Interviewer: The target is an acetyltransferase from Streptomycetaceae: MNDLDIRHATLADVDAVLRFWREAAEGTSISDDHDGVARLITRDPEALLLAERDGLLAGTVIAGFDGWRCSAYRLAVHPGHRRQGVATALLEAAERRFAALGGRRVDAMVLEVNERAHRTWAATGYHREDHWRRWVKPLESREPRESREPEPEPEPAPAPAPAPARPPAPTRRLTAEH

The starting binder is a 66-residue miniprotein: SPVEVVRDILRGLPERLLEQKDPEVREVLRRLEAGEISLKEAARELRRLVNEFYRENPEDVFRDFR

A model of the two together, with the target as the first chain:
């Protein structure tokens, strides 16, 4: 039976979602760690949507609502489930959530070089706007004491986990895959 | 595979959950091995136990909370 089921993620899903993103999502996010995802779920229990087929995770989307704007993040579909309507089902569920919250528009950030994602977003009714540019500033880390073991490299080594992509603003980077 | 789902859930179980709910986890695994529940049902029950643990122990939600 190949039913596709859409549900909210819970705290029990955090590790499975992180593993899924390592396999299925393009790019990385500074929020892609256990506590980043746990914080998302705790703050907004209905935001992280999971698509499952036969109990197995087939796709994700974060239907982010900050009380003002609606943003889709981390749209990802497992390669083995592509072209089976998973991304469309996830976006429809996210848009139903946004409509119920009074949302009027949904924003997404898509990597310029990700042509598959562009086709998926266009096919689901999104259009590209070219007159905006994202500006970013790293925030100083407030790292927990326990995990402060390695000293930062004096050269451009990977920084400690930068502040998560915490602002829910619609101009945030999004990962999109079908 | 459903086997991988259950294995992944077991691998991610918090140590304090195992200390507090080991009999319940063992019972889910016993029923699975006995054929009384499916892998999908076992995964659902294990997720329920984890969520129950976090409801009872909100201070355990974050790994870097100190």
């Amino acid at each position: 039976m190949n039913d596709l089921d859409i549900r909210h993620a819970t705290l029990a899903d955090v590790d499975a979602v992180l593993r899924f993103w390592r396999e299925a999502a393009e790019g990385t996010s500074i929020s892609d760690d256990h506590d980043g995802v746990a914080r998302l779920i705790t703050r907004d229990p209905e935001a992280l949507l999971l698509a499952e087929r036969d109990g197995l995770l087939a796709g994700t989307v974060i239907a982010g609502f900050d009380g003002w704007r609606c943003s889709a993040y981390r749209l990802a579909v497992h390669p083995g489930h592509r072209r089976q309507g998973v991304a469309t089902a996830l976006l429809e569920a996210a848009e139903r959530r946004f409509a119920a919250l009074g949302g009027r528009r949904v924003d997404a950030m898509v990597l310029e070089v990700n042509e598959r994602a562009h086709r998926t977003w266009a096919a689901t009714g999104y259009h590209r706007e070219d007159h905006w540019r994202r500006w970013v500033k790293p925030l100083e880390s407030r790292e927990p004491r326990e995990s402060r073991e390695p000293e930062p490299e004096p050269e451009p080594a990977p920084a400690p986990a930068p502040a998560p992509a915490r602002p829910p603003a619609p101009t945030r980077r999004l990962t999109a895959e079908h | 595979s459903p086997v991988e789902v259950v294995r992944d859930i077991l691998r991610g179980l918090p140590e304090r959950l195992l200390e507090q709910k080991d009999p319940e986890v063992r019972e889910v695994l016993r029923r699975l091995e006995a054929g009384e529940i499916s892998l999908k049902e076992a995964a659902r029950e294990l997720r329920r136990l984890v969520n129950e643990f976090y409801r009872e122990n909100p201070e355990d939600v974050f790994r870097d909370f100190r």

Where do they meet?

Designer: Mainly on two target helices, around Leu11 to Arg19 and His34 to Thr42, and on nearby strands and loops. The binder uses its third helix and the loop after it, while its first helix reaches the target's Leu56. All structures and binding effects here come from computation, not measurement.

Interviewer: If we put isoleucine in place of the binder's Phe62, does it hold on any differently?

Designer: Yes, it is predicted to lose much of its hold. Phe62, in the tail loop, lies against the target's Asp35, Ala38 and Arg39. The variant has no reliable pose; a smaller, branched side chain may cover that patch poorly.

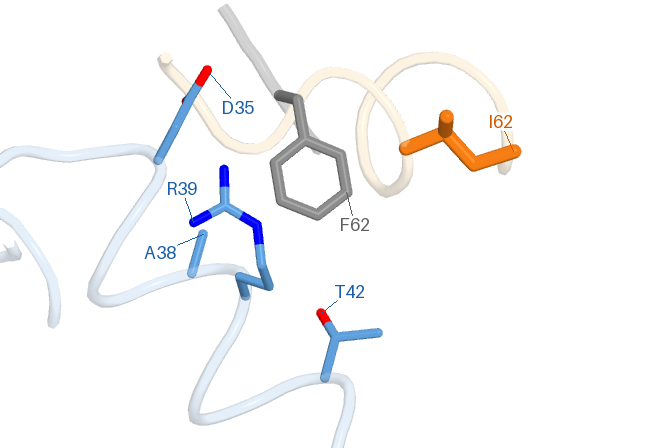
Isoleucine in place of Phe62, overlaid on the earlier pose by target Asp35, Ala38 and Arg39, with the old side chain gray, the new orange and target residues blue. Each close-up shows one of several predicted models, with close polar atoms joined by dashes; a bond that most other predictions lack is treated as absent in the text.

Interviewer: What verdict would you give proline in place of Ser1 with asparagine in place of Arg47?

Designer: Unfavourable; predicted binding falls sharply. Ser1 has no steady contact, while Arg47, in the third helix, rests on the target's Ala12 near Arg7. The variant cannot be placed with confidence, and neither substitution can be singled out.

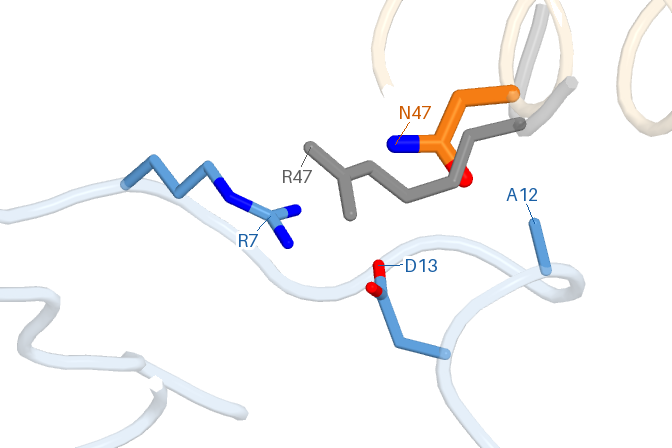
Asparagine in place of Arg47, overlaid on the earlier pose near target Arg7 and Ala12.

Interviewer: What would you expect from threonine in place of Asn51 with tyrosine in place of Phe62?

Designer: Probably much weaker binding, with no dependable pose. The third helix's Asn51 hydrogen-bonds to the target's Thr10 and Ala12 backbone. Threonine may not reach them, or tyrosine's hydroxyl may not suit the Phe62 patch.

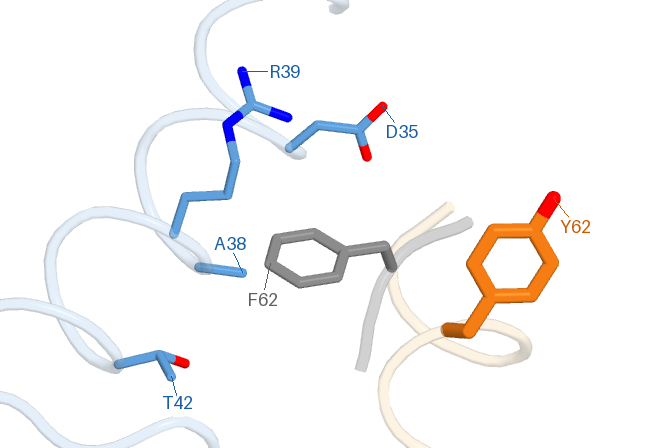
Tyrosine in place of Phe62, with target Asp35, Ala38 and Arg39.

Interviewer: Rate glutamate in place of Asp8: helps, hurts or neutral?

Designer: It hurts badly in the prediction, leaving the pose uncertain. Asp8, in the first helix, only grazes the target's Arg19, and glutamate keeps its charge, so the contacts don't explain this.

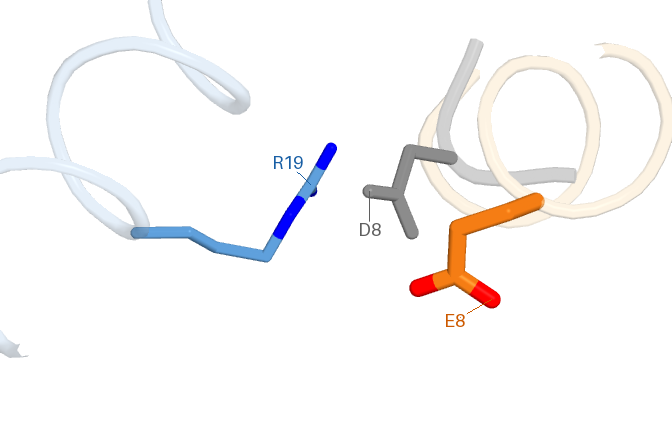
Glutamate in place of Asp8, with target Arg19.

Interviewer: Verdict on tyrosine in place of Arg63?

Designer: Strongly detrimental, as modelled, with no settled pose. This tail arginine forms a salt bridge with the target's Asp15 and hydrogen-bonds to His34, while its backbone bonds to Asp35. Tyrosine cannot supply the positive charge, which plausibly matters.

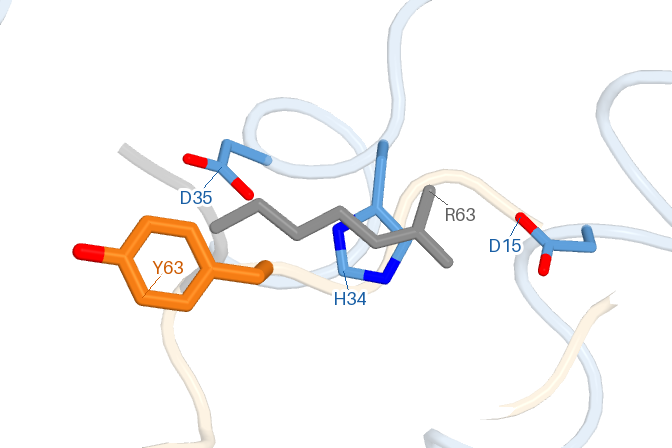
Tyrosine in place of Arg63, overlaid on the earlier pose by target Asp15, His34 and Asp35.

Interviewer: Suppose glutamine were in place of Tyr54. Would this be a poorer binder?

Designer: Yes, a far poorer one by prediction, and its position is unclear. Tyr54, in the third helix, leans on the target's Leu11. A polar amide is presumably a weak replacement for a ring against that greasy side chain.

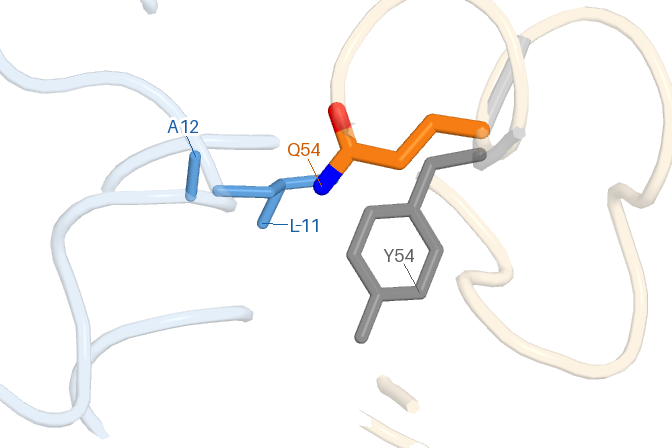
Glutamine in place of Tyr54, overlaid on the earlier pose by target Leu11 and Ala12.

Interviewer: With glutamate in place of Arg47 and proline in place of Asn51, does the hold change?

Designer: Yes, the predicted hold is far weaker, with no trustworthy pose. Glutamate could ease repulsion from the target's Arg7, but proline lacks asparagine's hydrogen-bonding amide and tends to disrupt helices. Their effects can't be separated.

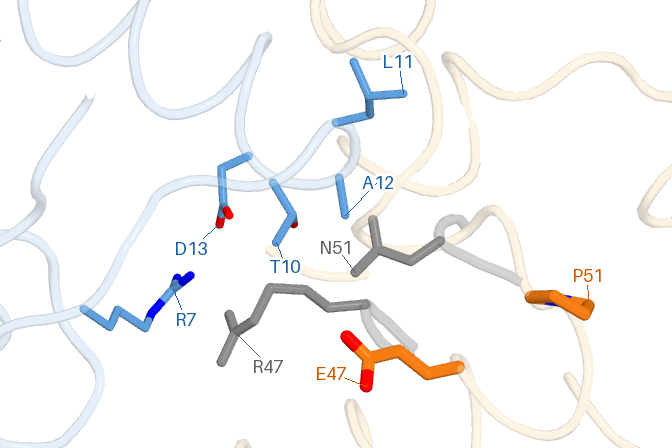
Glutamate and proline in place of Arg47 and Asn51, overlaid on the earlier pose near target Arg7, Thr10 and Ala12.

Interviewer: What's your verdict on glutamine in place of Leu13?

Designer: Favourable; predicted binding rises greatly. Leu13, in the loop after the first helix, has no steady contact, whereas glutamine hydrogen-bonds to the target's Ala12 backbone. The binder's Asp8 and Arg11 also engage the target's Arg19, so the new bond may seat this whole stretch. This becomes the current lead.

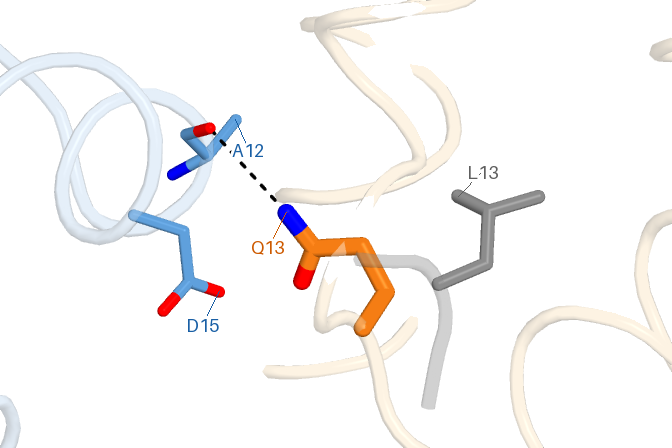
Glutamine in place of Leu13, with target Ala12 and Asp15.

Interviewer: On that lead, what would you expect from lysine in place of Arg47?

Designer: Probably much weaker binding. In the current lead, Arg47 lies against the target's Arg7 and Ala12 and forms a salt bridge with Glu52. Lysine keeps the bridge and the Ala12 contact, but stays near Arg7's like charge without packing against it. Arginine's broad, flat tip may matter beyond its charge.

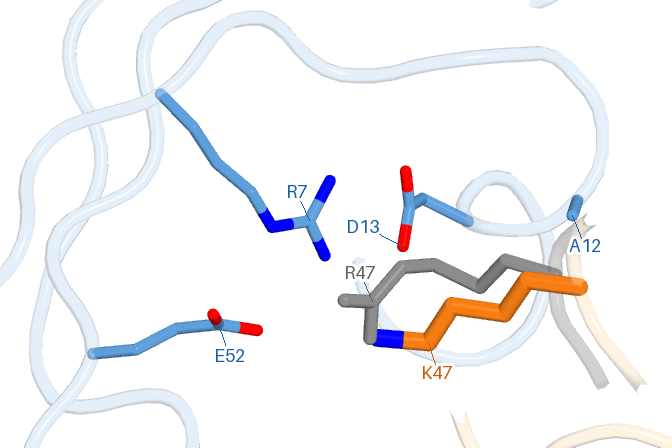
Lysine in place of Arg47, with target Arg7, Ala12 and Glu52.

Interviewer: Rate tyrosine in place of Gln13 together with serine in place of Asp64.

Designer: The pair hurts predicted binding greatly. Tyrosine loses the bond to the target's Ala12, and the binder's Asp8 loses its hydrogen bond and salt bridge to Arg19. Serine, in the tail, adds a hydrogen bond to the target's Asp35. I suspect the loss of Gln13, given the earlier step there, but this pair doesn't isolate it.

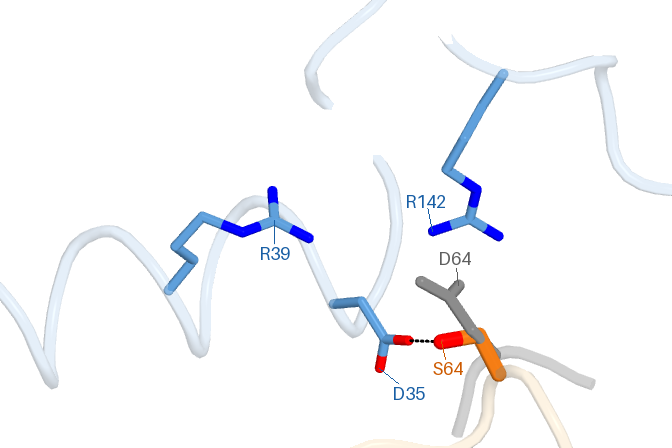
Serine in place of Asp64, with target Asp35 and Arg39.

Interviewer: Verdict on lysine in place of Arg11 with asparagine in place of Asp64?

Designer: Neutral, as computed, so the current lead stays. At loop position 11, lysine still touches the target's Arg19 but loses the backbone hydrogen bond. Asparagine keeps its backbone bond to the target's Asp35 and removes a like-charge pairing. Gains and losses may cancel.

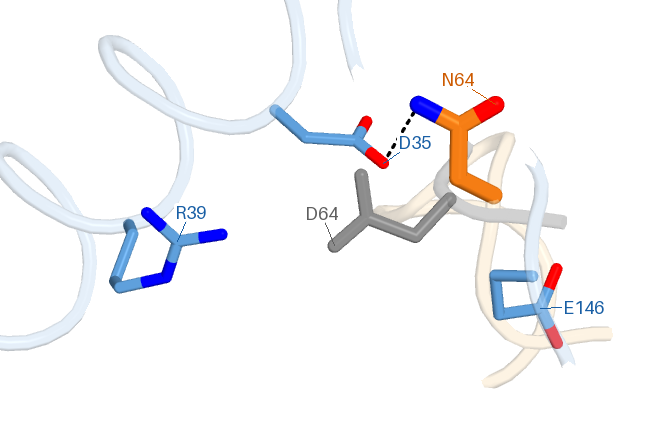
Asparagine in place of Asp64, with target Asp35 and Arg39.

Interviewer: Suppose glutamine alone were in place of Arg11. A poorer binder?

Designer: Yes, it is predicted to be poorer. Glutamine removes the repulsion with the target's Arg19 and still rests against it, but the backbone hydrogen bond goes. Removing the positive charge is apparently not enough.

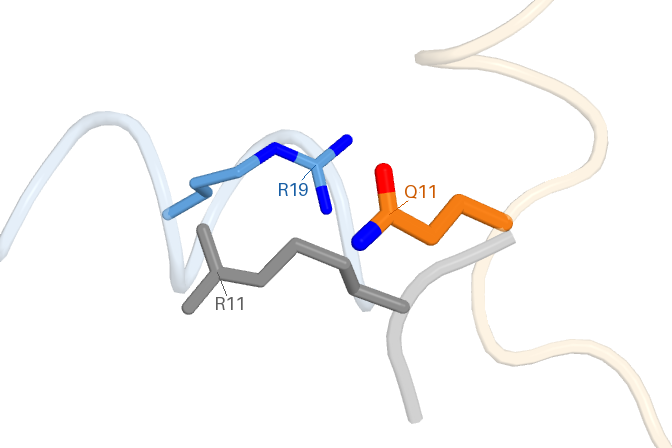
Glutamine in place of Arg11, with target Arg19.

Interviewer: Does tyrosine in place of the binder's Leu39 change its hold?

Designer: Yes, the modelled hold weakens. Leu39, in the third helix, just brushes the target's Asp54 and Gly55, while tyrosine presses against Asp54. A bulky ring may be unwelcome beside that exposed acid.

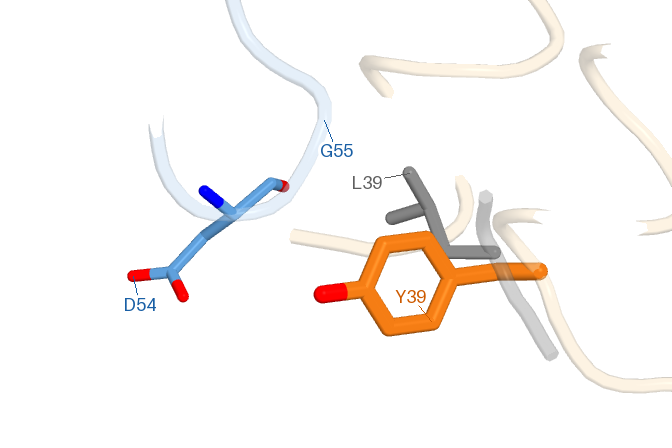
Tyrosine in place of Leu39, with target Asp54 and Gly55.

Interviewer: What verdict would you give arginine in place of Asp8 with glutamate in place of Asn51?

Designer: Unfavourable; predicted binding drops steeply. Arginine keeps the backbone bond to the target's Arg19 but forfeits the salt bridge. Glutamate still bonds to the target's Leu11 and Ala12 backbone, yet only touches Thr10, where asparagine makes a hydrogen bond. Either loss could be responsible.

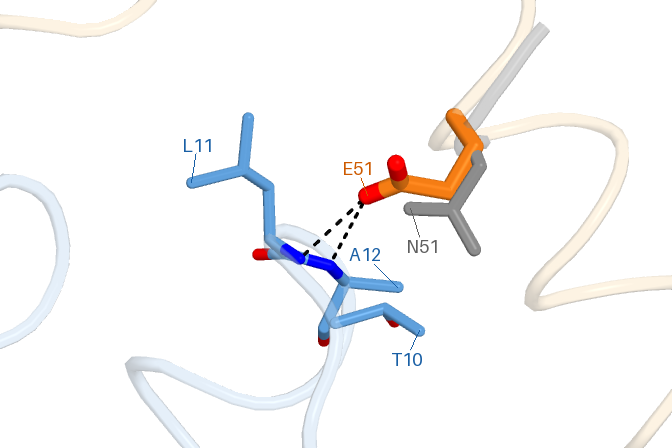
Glutamate in place of Asn51, with target Thr10, Leu11 and Ala12.

Interviewer: What would you expect isoleucine in place of Val5 to do?

Designer: Probably nothing to binding. From the first helix, both side chains sit against the target's Leu56, and the extra carbon seems to add little. The current lead keeps valine.

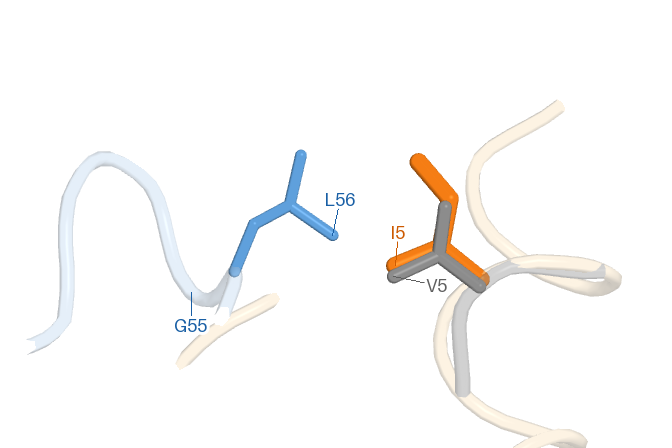
Isoleucine in place of Val5, with target Gly55 and Leu56.

Interviewer: Tyrosine in place of Arg11: helps, hurts or neutral?

Designer: It hurts greatly in the prediction. The backbone bond to the target's Arg19 survives, but the packing against it is lost. A rigid ring may fit there less well than a flexible chain.

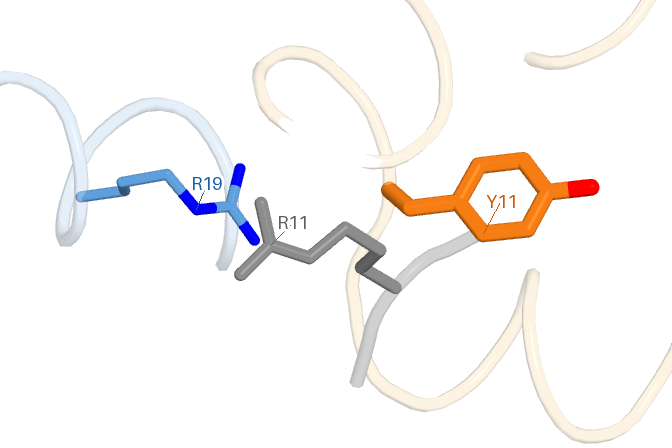
Tyrosine in place of Arg11, with target Arg19.

Interviewer: Verdict on glutamate in place of Arg11 with glycine in place of Asp64?

Designer: Beneficial for predicted binding, and both are carried forward. Glutamate keeps the backbone bond and the packing with the target's Arg19, without the like charge. Glycine keeps the backbone bond to the target's Asp35 and removes an acid beside it. The binder's Val5 also gains contact with the target's Gly55. Relief of both repulsions is a plausible reason, though neither substitution earns credit alone.

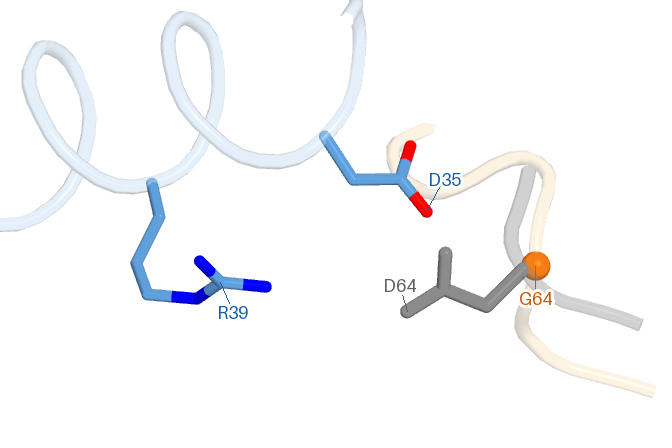
Glycine in place of Asp64, with target Asp35 and Arg39.

Interviewer: Which design is best overall?

Designer: That one, with Glu11, Gln13 and Gly64. It is predicted to bind far better than the start, with a confidently modelled interface: SPVEVVRDILEGQPERLLEQKDPEVREVLRRLEAGEISLKEAARELRRLVNEFYRENPEDVFRGFR

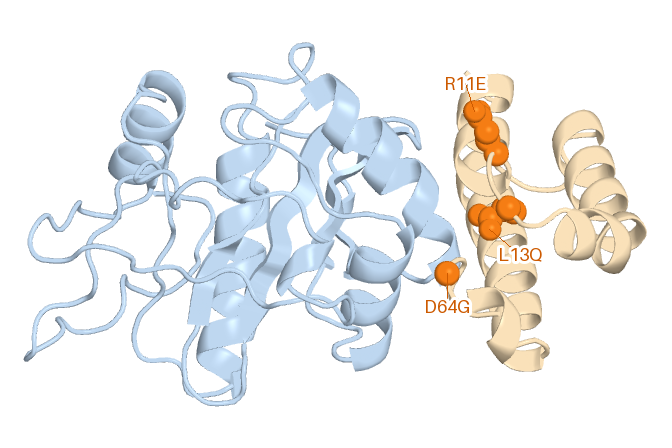
The final complex, with the target pale blue, the binder pale orange and side chains that differ from the start as orange spheres.

Interviewer: So what does this target want from a binder?

Designer: The predictions favor glutamine at binder position 13, bonding to the target's Ala12 backbone, with Asp8 and Glu11 meeting the target's Arg19. In the third helix, they favor Arg47 against the target's Arg7 and Glu52, and the Tyr54 ring on its Leu11. The binder's Asn51 bonds around the target's Thr10, though it is never changed alone.

In the tail, they favor Phe62 over the target's Ala38 and Arg39, Arg63 paired with its Asp15, and a backbone bond from position 64 to its Asp35, which glycine can supply. At binder position 5, valine or isoleucine serves.

They argue against tyrosine at binder positions 11, 39 and 63, and against giving up the rings at 54 and 62. Even conservative swaps, such as lysine at 47 or glutamate at 8, can be costly in the models.